# Designing a nanobody against MtrA

The target is the DNA-binding response regulator MtrA, from Pseudomonadota.

Target sequence: MREPPAMPRSHRQRVKTILVVDDELASAEVLSLILEEEGYRTFCAANGQQGLARVRDVRPHLVVLDYMMPVMNGAEMGAALRASADTRDIRILMNSSLPEDAVRTHFSKYDAFLRKPYNVDVALTLIAKLLNGDQQLR

Starting nanobody, numbered sequentially along the chain: QVQLQESGGGLVQAGGSLRLSCAASGNTSSLRYLGWYRQAPGKEREFVAAILRSGSTVYADSVKGRFTISRDNAKNTVYLQMNSLKPEDTAVYYCASGFFQYWGQGTQVTVSS

The predicted pose of the binder on its target:
Amino acid sequence: MREPPAMPRSHRQRVKTILVVDDELASAEVLSLILEEEGYRTFCAANGQQGLARVRDVRPHLVVLDYMMPVMNGAEMGAALRASADTRDIRILMNSSLPEDAVRTHFSKYDAFLRKPYNVDVALTLIAKLLNGDQQLR
Amino acid sequence: QVQLQESGGGLVQAGGSLRLSCAASGNTSSLRYLGWYRQAPGKEREFVAAILRSGSTVYADSVKGRFTISRDNAKNTVYLQMNSLKPEDTAVYYCASGFFQYWGQGTQVTVSS
């Protein structure tokens, strides 16, 4: 079995992986590129079903999860992540055009909420906090 | 605050070209991304292209290979080179940033058959 070349140990140990799940793929791709400029490794998925498959493949530290998606919505994907021991500790940022109260009616076990539209710098600050929030120096 | 000003729209025959410009002013150090959106009469606004400060680009499938987005960081200006224009490209084109936080007033592009 052939593995890809490993990244340098110091770089690999510091790099966090983010999965962006949003059915508006152009928006997901823009956010992913911005996150890569911040030093994150990123992947995209167009719905919750594709999102769950990607989680198995890439094991992200954070999922940025849209609520309104076809096939499998964000509440359904979030619930699936929390149901399995392998994935229940993955951070979830709900990113929705709906008010948080409306989203919480269907799923509330996320770590943070970001209402669309949003300021990119606010999103980046929140994401950094979610990924490094147990370190007081952050 | 950031102000965005589009220019370069106009009337062009199918198969022709136009170059749109979006000049950003104000506190532009907060801009990580600039994008173009368009809205035809009776239709929802749709994404066209975006460019990050680094130069990384994203295009809608409907414009790939025909449109090119570029950025002059020294001038805080983004360009949209539109080639092989079709009547379906007729729309008001808007420059935007901050995932819809900042918008220009729009510039009309009309492609005649």
């Amino acid at each position: 079995m052939r593995e890809p070349p490993a990244m340098p140990r110091s770089h690999r140990q510091r790099v966090k992986t983010i999965l962006v799940v949003d059915d508006e793929l152009a928006s997901a791709e823009v956010l992913s590129l911005i996150l890569e400029e911040e030093g994150y490794r990123t992947f995209c998925a167009a719905n919750g079903q594709q999102g769950l498959a990607r989680v198995r493949d890439v094991r992200p530290h954070l999922v940025v999860l849209d609520y309104m998606m076809p096939v499998m919505n964000g509440a359904e994907m979030g619930a699936a992540l929390r149901a399995s021991a392998d994935t229940r500790d993955i951070r979830i940022l709900m990113n929705s055009s709906l008010p948080e109260d409306a989203v919480r009616t269907h799923f509330s076990k996320y770590d943070a909420f970001l209402r669309k539209p949003y300021n990119v710098d606010v999103a980046l600050t929140l994401i950094a906090k979610l990924l490094n929030g147990d370190q007081q120096l952050r | 605050q950031v102000q965005l000003q589009e220019s370069g729209g106009g009337l062009v025959q199918a198969g022709g070209s136009l170059r749109l410009s979006c000049a950003a002013s104000g506190n532009t150090s907060s801009l990580r991304y600039l994008g173009w959106y368009r809205q035809a009469p009776g239709k929802e606004r749709e994404f066209v292209a975006a460019i990050l400060r680094s130069g990384s680009t994203v295009y809608a499938d409907s414009v790939k290979g025909r449109f090119t987005i570029s950025r002059d960081n020294a001038k805080n200006t983004v360009y949209l080179q539109m080639n092989s224009l079709k009547p379906e490209d007729t729309a008001v084109y808007y420059c935007a940033s901050g995932f819809f936080q900042y918008w220009g007033q729009g510039t009309q592009v009309t492609v005649s058959s």

None of these binders has been made or tested, so all structures and binding outcomes are computed predictions.

## Variant 1

Q: What do S30N, V58N and F100S do to the starting nanobody, the first baseline?

A: They make it less likely to bind, by the model, and it has no reliable pose. In the baseline, V58 in CDR2 rests against the target's E29 and V30, while binder S30 and F100 only graze the target. A polar asparagine may suit the V30 surface poorly, though the edits are not tested separately.

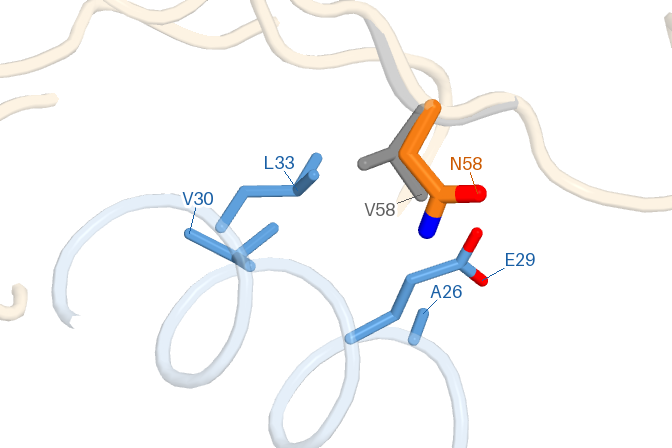
V58N laid onto the baseline pose near A26, E29, V30 and L33, with the old side chain gray, the new one orange and target residues blue. In every panel, a dashed line is a polar contact in that particular model; the text counts only contacts that most of the models share.

## Variant 2

Q: How does the baseline respond to S56D and F99S?

A: Predicted binding becomes less likely, with no dependable pose. F99 in CDR3 lies against the target's V30, L31, I34, Y118 and V120, a hydrophobic patch that serine probably cannot cover. S56D also adds negative charge near an acidic helix.

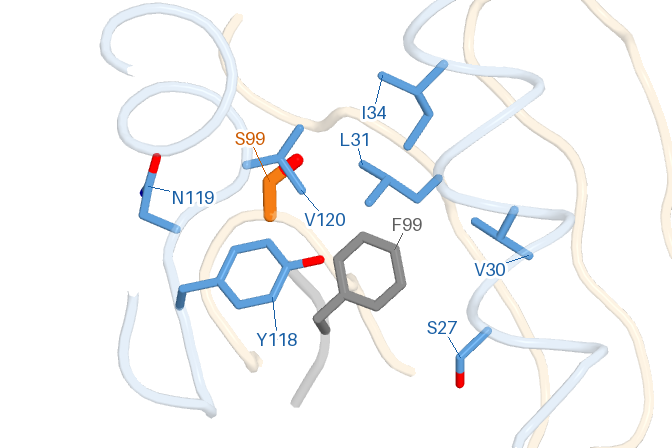
F99S laid onto the baseline pose, with target S27, V30, L31, I34, Y118, N119 and V120.

## Variant 3

Q: What happens with R32Y and S56R?

A: The model rates this variant far more likely to bind. In CDR1, Y32 gives up arginine's salt bridges to target E38 and D121, but keeps the packing against I34, V120 and L124 and hydrogen-bonds to D121. In CDR2, where serine only brushed target L33, R56 forms a salt bridge with E36.

Both the ring on a hydrophobic surface and the new charge pair plausibly help, despite some lost CDR2 packing. This becomes the baseline.

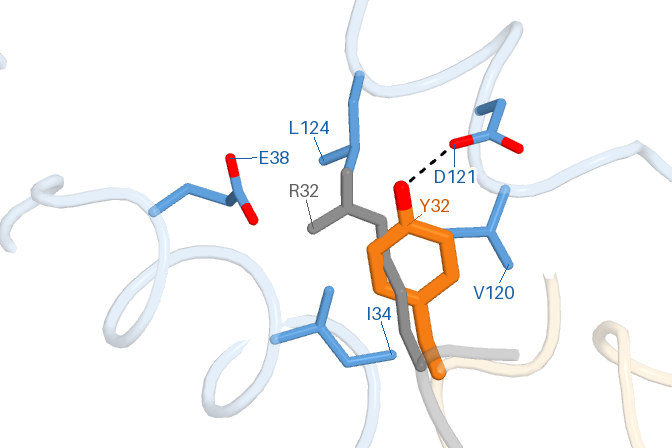
R32Y beside target I34, E38, V120, D121 and L124.

## Variant 4

Q: Where do L52V and F100N lead?

A: To a design more likely to bind, by the model. V52 in CDR2 keeps leucine's contact with target L33 and trades I34 for E37. Binder Y33 now reaches I34, and S54 gains packing and a backbone hydrogen bond with E37, so the shorter valine may let its neighbors settle closer. N100 has no lasting contact, but F100 made only glancing ones. Both edits join the baseline.

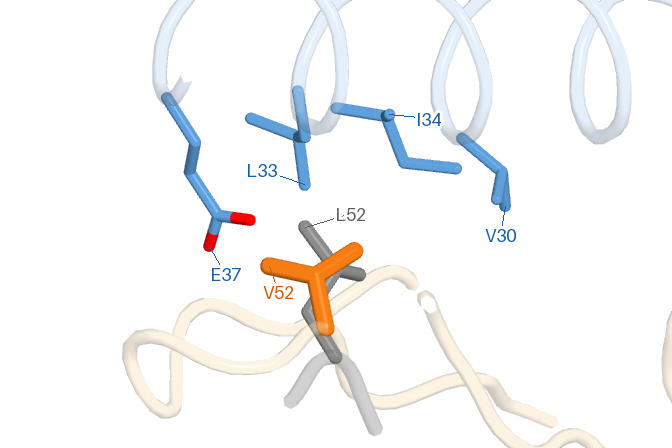
L52V with target V30, L33, I34 and E37.

## Variant 5

Q: What about V52A together with T57I?

A: Binding is predicted to be far less likely, and the pose is uncertain. Alanine may be too small to replace valine against target L33 and E37. Binder T57 only skims L33, but isoleucine there could disturb CDR2.

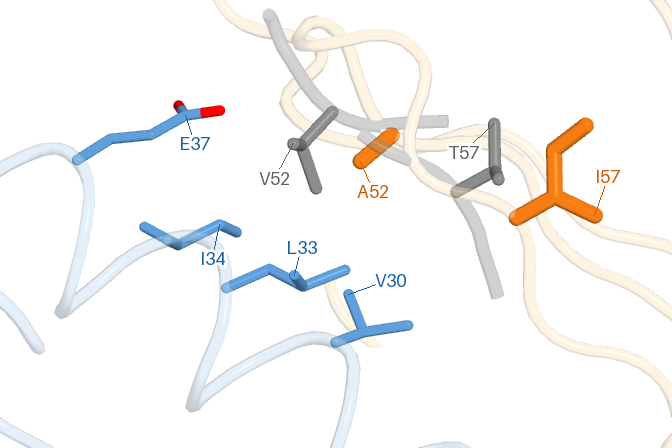
V52A and T57I near target V30, L33, I34 and E37.

## Variant 6

Q: How do Y32R and R56I compare with the baseline?

A: The pair leaves the nanobody far less likely to bind in the model. R32 regains its salt bridges to target E38 and D121. I56 still touches target L33 but cannot pair with E36, and binder F99 loses contact with S27. The restored bridges apparently do not make up for losing the ring and the E36 pairing.

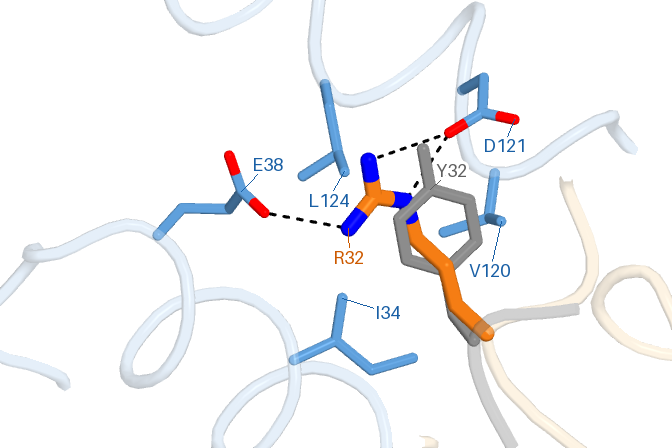
Y32R facing target I34, E38, V120, D121 and L124.

## Variant 7

Q: What follows from Y32G, Y33I and R53G?

A: The computed likelihood of binding falls sharply, and no convincing pose emerges. CDR1 loses the Y32 ring from target I34, V120 and L124, and the Y33 ring from V30 and I34. That probably matters more than removing R53, which is only loosely near target E37, though new glycines could also loosen the loops.

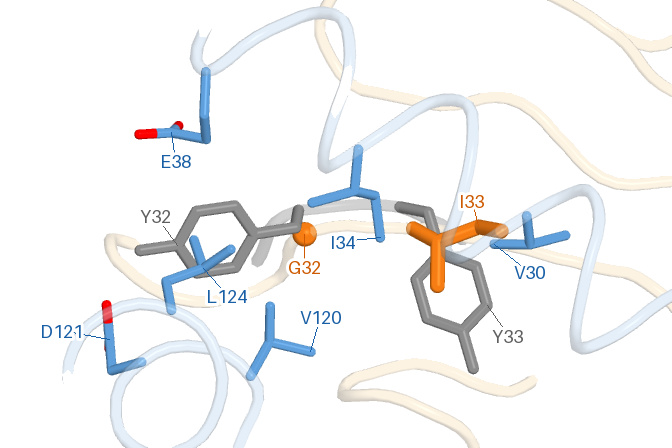
Y32G and Y33I laid onto the baseline pose, with target V30, I34, E38, V120, D121 and L124.

## Variant 8

Q: How does a variant with Y33E, S54P and G98A fare?

A: It is less likely to bind, by the model. Binder E33 keeps target V30 but loses I34, and brings a charge to a nonpolar surface. P54, with neither a hydroxyl nor a backbone NH, loses serine's hydrogen bonds to target E37, and V52 slips off E37 too. Either edit could account for the drop, while position 98 has little contact before or after.

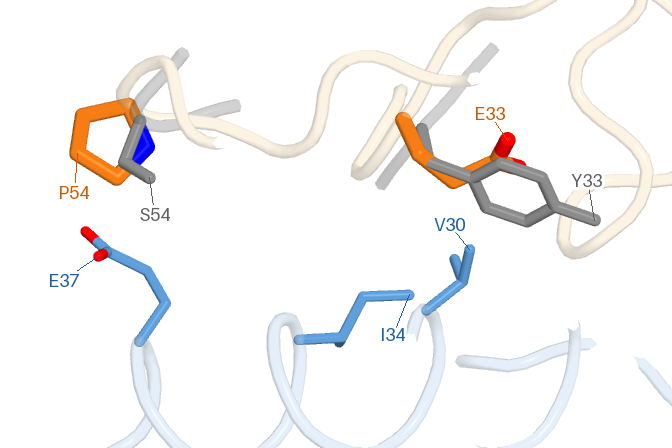
Y33E and S54P near target V30, I34 and E37.

## Variant 9

Q: What is the effect of S54N and F99M?

A: The nanobody is about as likely to bind as before, the model predicts. M99 retains target V30, Y118 and V120 but loses S27, L31 and I34. N54 touches E37 without serine's hydrogen bonds, and binder Y33 and V52 also lose some packing. Meanwhile, binder R53 forms salt bridges with E37 and E38, which may compensate. The baseline stays.

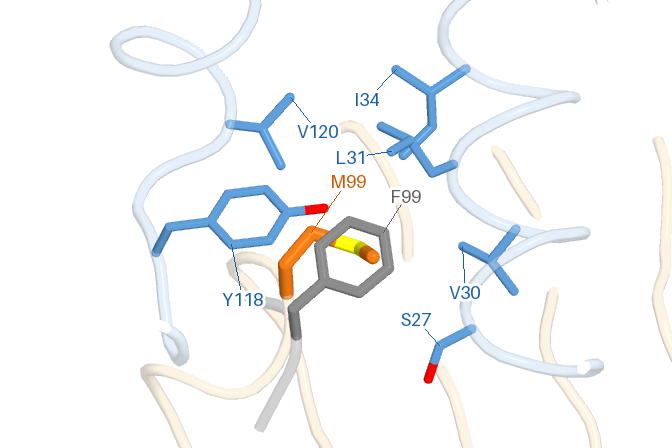
F99M against target S27, V30, L31, I34, Y118 and V120.

## Variant 10

Q: What comes of Y32W and T57P?

A: By the model, binding is less likely. W32 keeps tyrosine's contacts, including the hydrogen bond to target D121, and adds E38. However, binder Y33 loses target I34 and V52 loses E37. The larger ring may displace its neighbors, or P57, still at the fringe of target L33, may reshape CDR2.

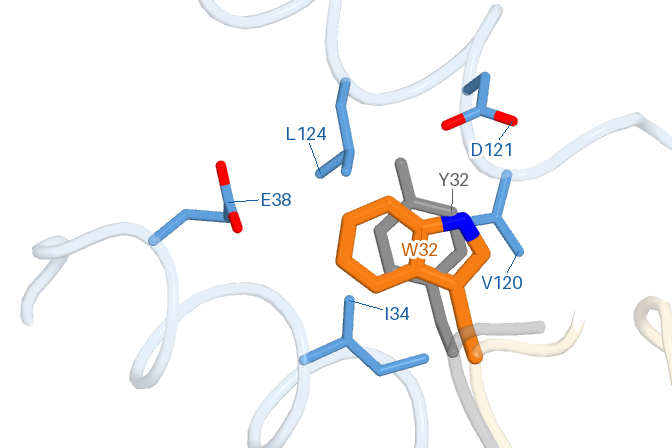
Y32W beside target I34, E38, V120, D121 and L124.

## Variant 11

Q: How do S54Y and T57D change the prediction?

A: The modelled chance of binding drops. Y54 keeps the packing and backbone hydrogen bond to target E37 but loses serine's side-chain bond. Binder R53 gains a backbone bond to E37, while V58 loses target V30. D57 has hardly any contact, though its charge may be unwelcome near the acidic helix.

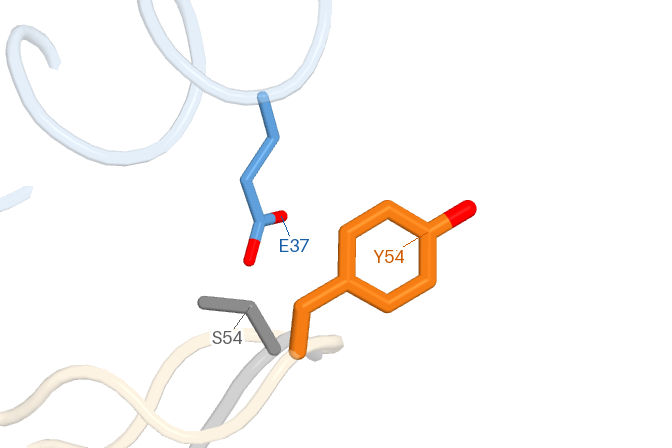
S54Y next to target E37.

## Variant 12

Q: What does the model make of Y32T, S54E and R56T?

A: It finds the variant far less likely to bind and cannot place it with confidence. Threonines replace both the ring against target I34, V120 and L124 and the arginine paired with E36. E54 also puts a negative charge where serine hydrogen-bonded to target E37, probably adding repulsion.

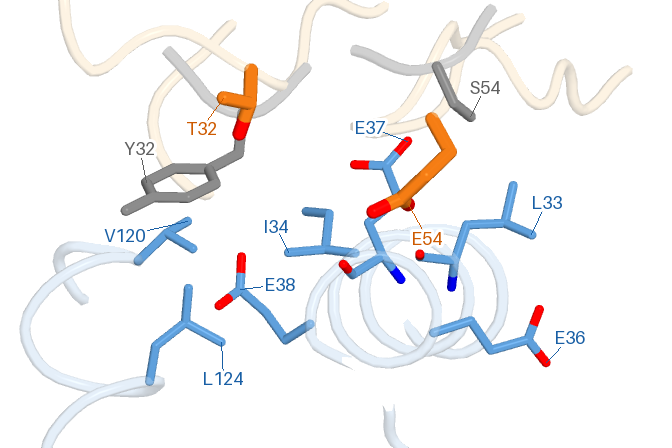
Y32T and S54E laid onto the baseline pose, with target L33, I34, E36, E37, E38, V120 and L124.

## Variant 13

Q: What do Y33F, L34I and Q101L bring?

A: This design is more likely to bind, by the model. In CDR3, Q101 touched target N119, whereas L101 spreads across P117, Y118 and N119, and neighboring Y102 gains a hydrogen bond to N119. Binder F33 keeps tyrosine's contacts with target V30 and I34, and the binder's own residue 34 makes no stable contact in either form. Leucine's wider nonpolar contact is a plausible but unisolated cause. All three edits enter the baseline.

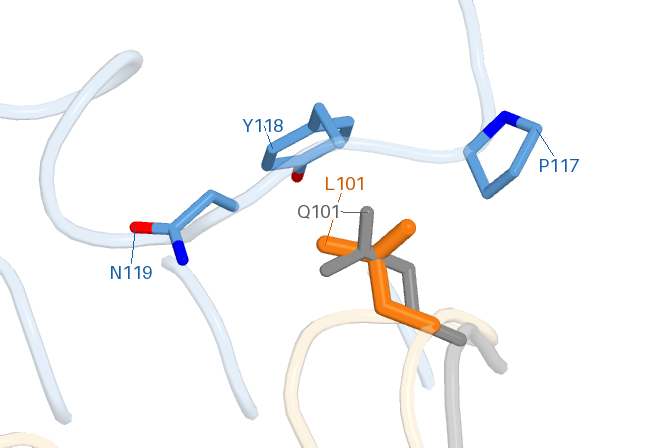
Q101L against target P117, Y118 and N119.

## Variant 14

Q: What happens when R53Y is paired with V58P?

A: The variant comes out far less likely to bind in the model, and its pose shifts. V58 rested on target A26, E29 and V30, but P58 only grazes the helix, and Y53 finds no lasting partner. Binder V52 loses its contact with E37, S54 its backbone bond to E37, and L101 its contact with Y118. Proline may distort the strand that positions CDR2.

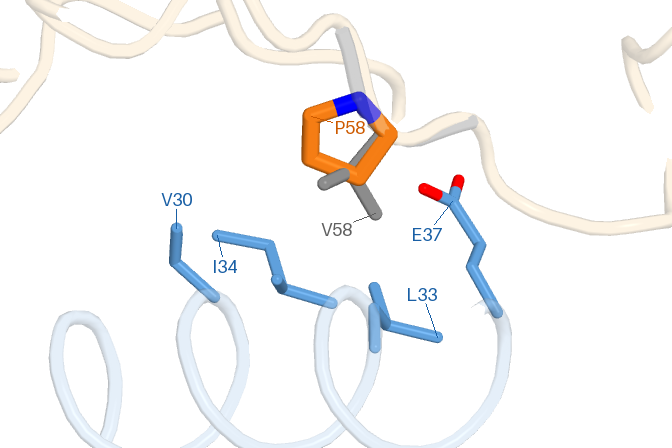
V58P with the old binder laid onto the new pose, near target V30, L33, I34 and E37.

## Variant 15

Q: How does the baseline take Y32D and R56T?

A: Predicted binding is far less likely, with no trustworthy pose. Aspartate replaces the ring with a negative charge near target E38 and D121, while threonine cannot form the salt bridge to E36. Both probably hurt.

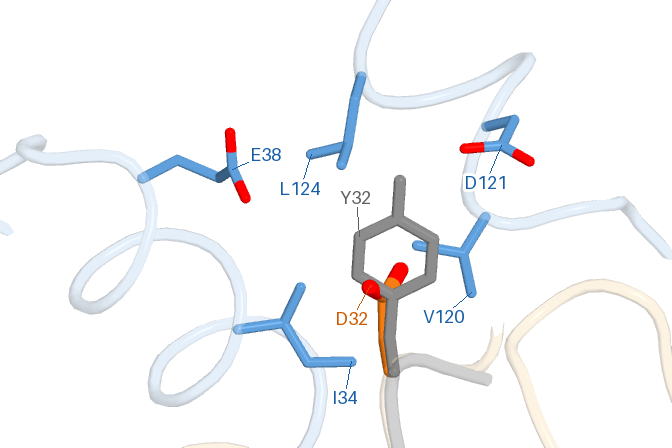
Y32D laid onto the baseline pose, with target I34, E38, V120, D121 and L124.

## Variant 16

Q: What results from Y32R, S54H and V58F?

A: A nanobody less likely to bind, according to the model. R32 forms salt bridges with target E38 and D121 but loses L124. H54 keeps the backbone bond to E37 without serine's side-chain bond, and F58 touches A26 and E29 but misses target V30. Each edit gives up something, and the losses may add up.

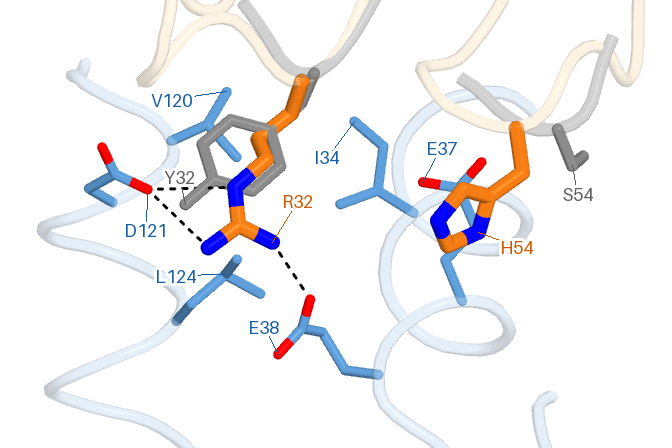
Y32R and S54H with target I34, E37, E38, V120, D121 and L124.

## Variant 17

Q: What do S30K and R53K do?

A: The modelled likelihood of binding is essentially unchanged. K30 in CDR1 turns a glancing contact with target D121 into a salt bridge, and K53, like arginine, only brushes E37. The new bridge may be too exposed to water to add much. The baseline stays.

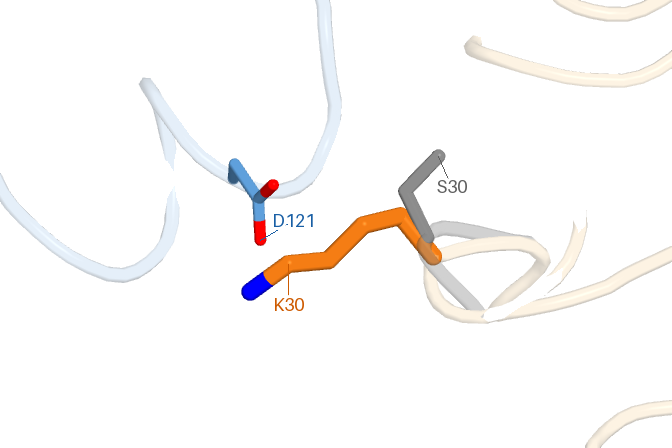
S30K beside target D121.

## What MtrA wants from a binder

The best design is variant 13, carrying R32Y, Y33F, L34I, L52V, S56R, F100N and Q101L. The model gives it a confident interface and rates it far more likely to bind than the start.

Final sequence: QVQLQESGGGLVQAGGSLRLSCAASGNTSSLYFIGWYRQAPGKEREFVAAIVRSGRTVYADSVKGRFTISRDNAKNTVYLQMNSLKPEDTAVYYCASGFNLYWGQGTQVTVSS

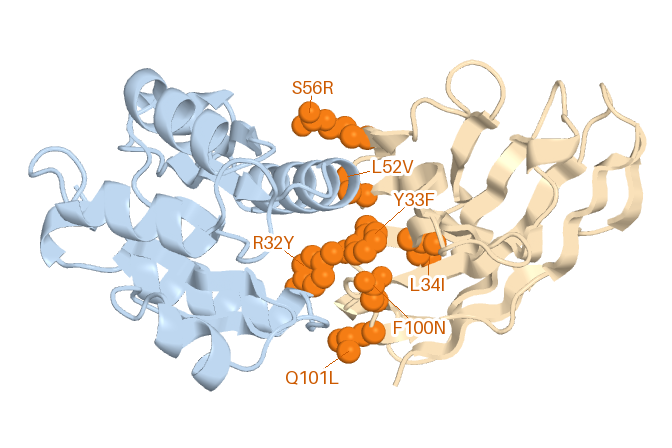
The final complex, with the target pale blue, the binder pale orange and side chains that differ from the start as orange spheres.

The predictions favor covering the target's hydrophobic patch around V30, I34, V120 and L124 with large side chains: tyrosine at binder position 32, an aromatic ring at 33, and phenylalanine at 99, where methionine is tolerated alongside S54N. Compact valines at 52 and 58 fit along the target's helix, framework F47 covers A26 and V30, and leucine at 101 suits the P117–N119 loop.

At the target's acidic rim, they favor binder R56 pairing with E36, S54 hydrogen-bonding to E37, and Y32 hydrogen-bonding to D121. Extra salt bridges do not necessarily help.

They disfavor small or acidic residues in place of the rings, negative charges in CDR2, and prolines at 54, 57 or 58. Every variant combines edits, so these preferences are inferred from patterns rather than established one position at a time.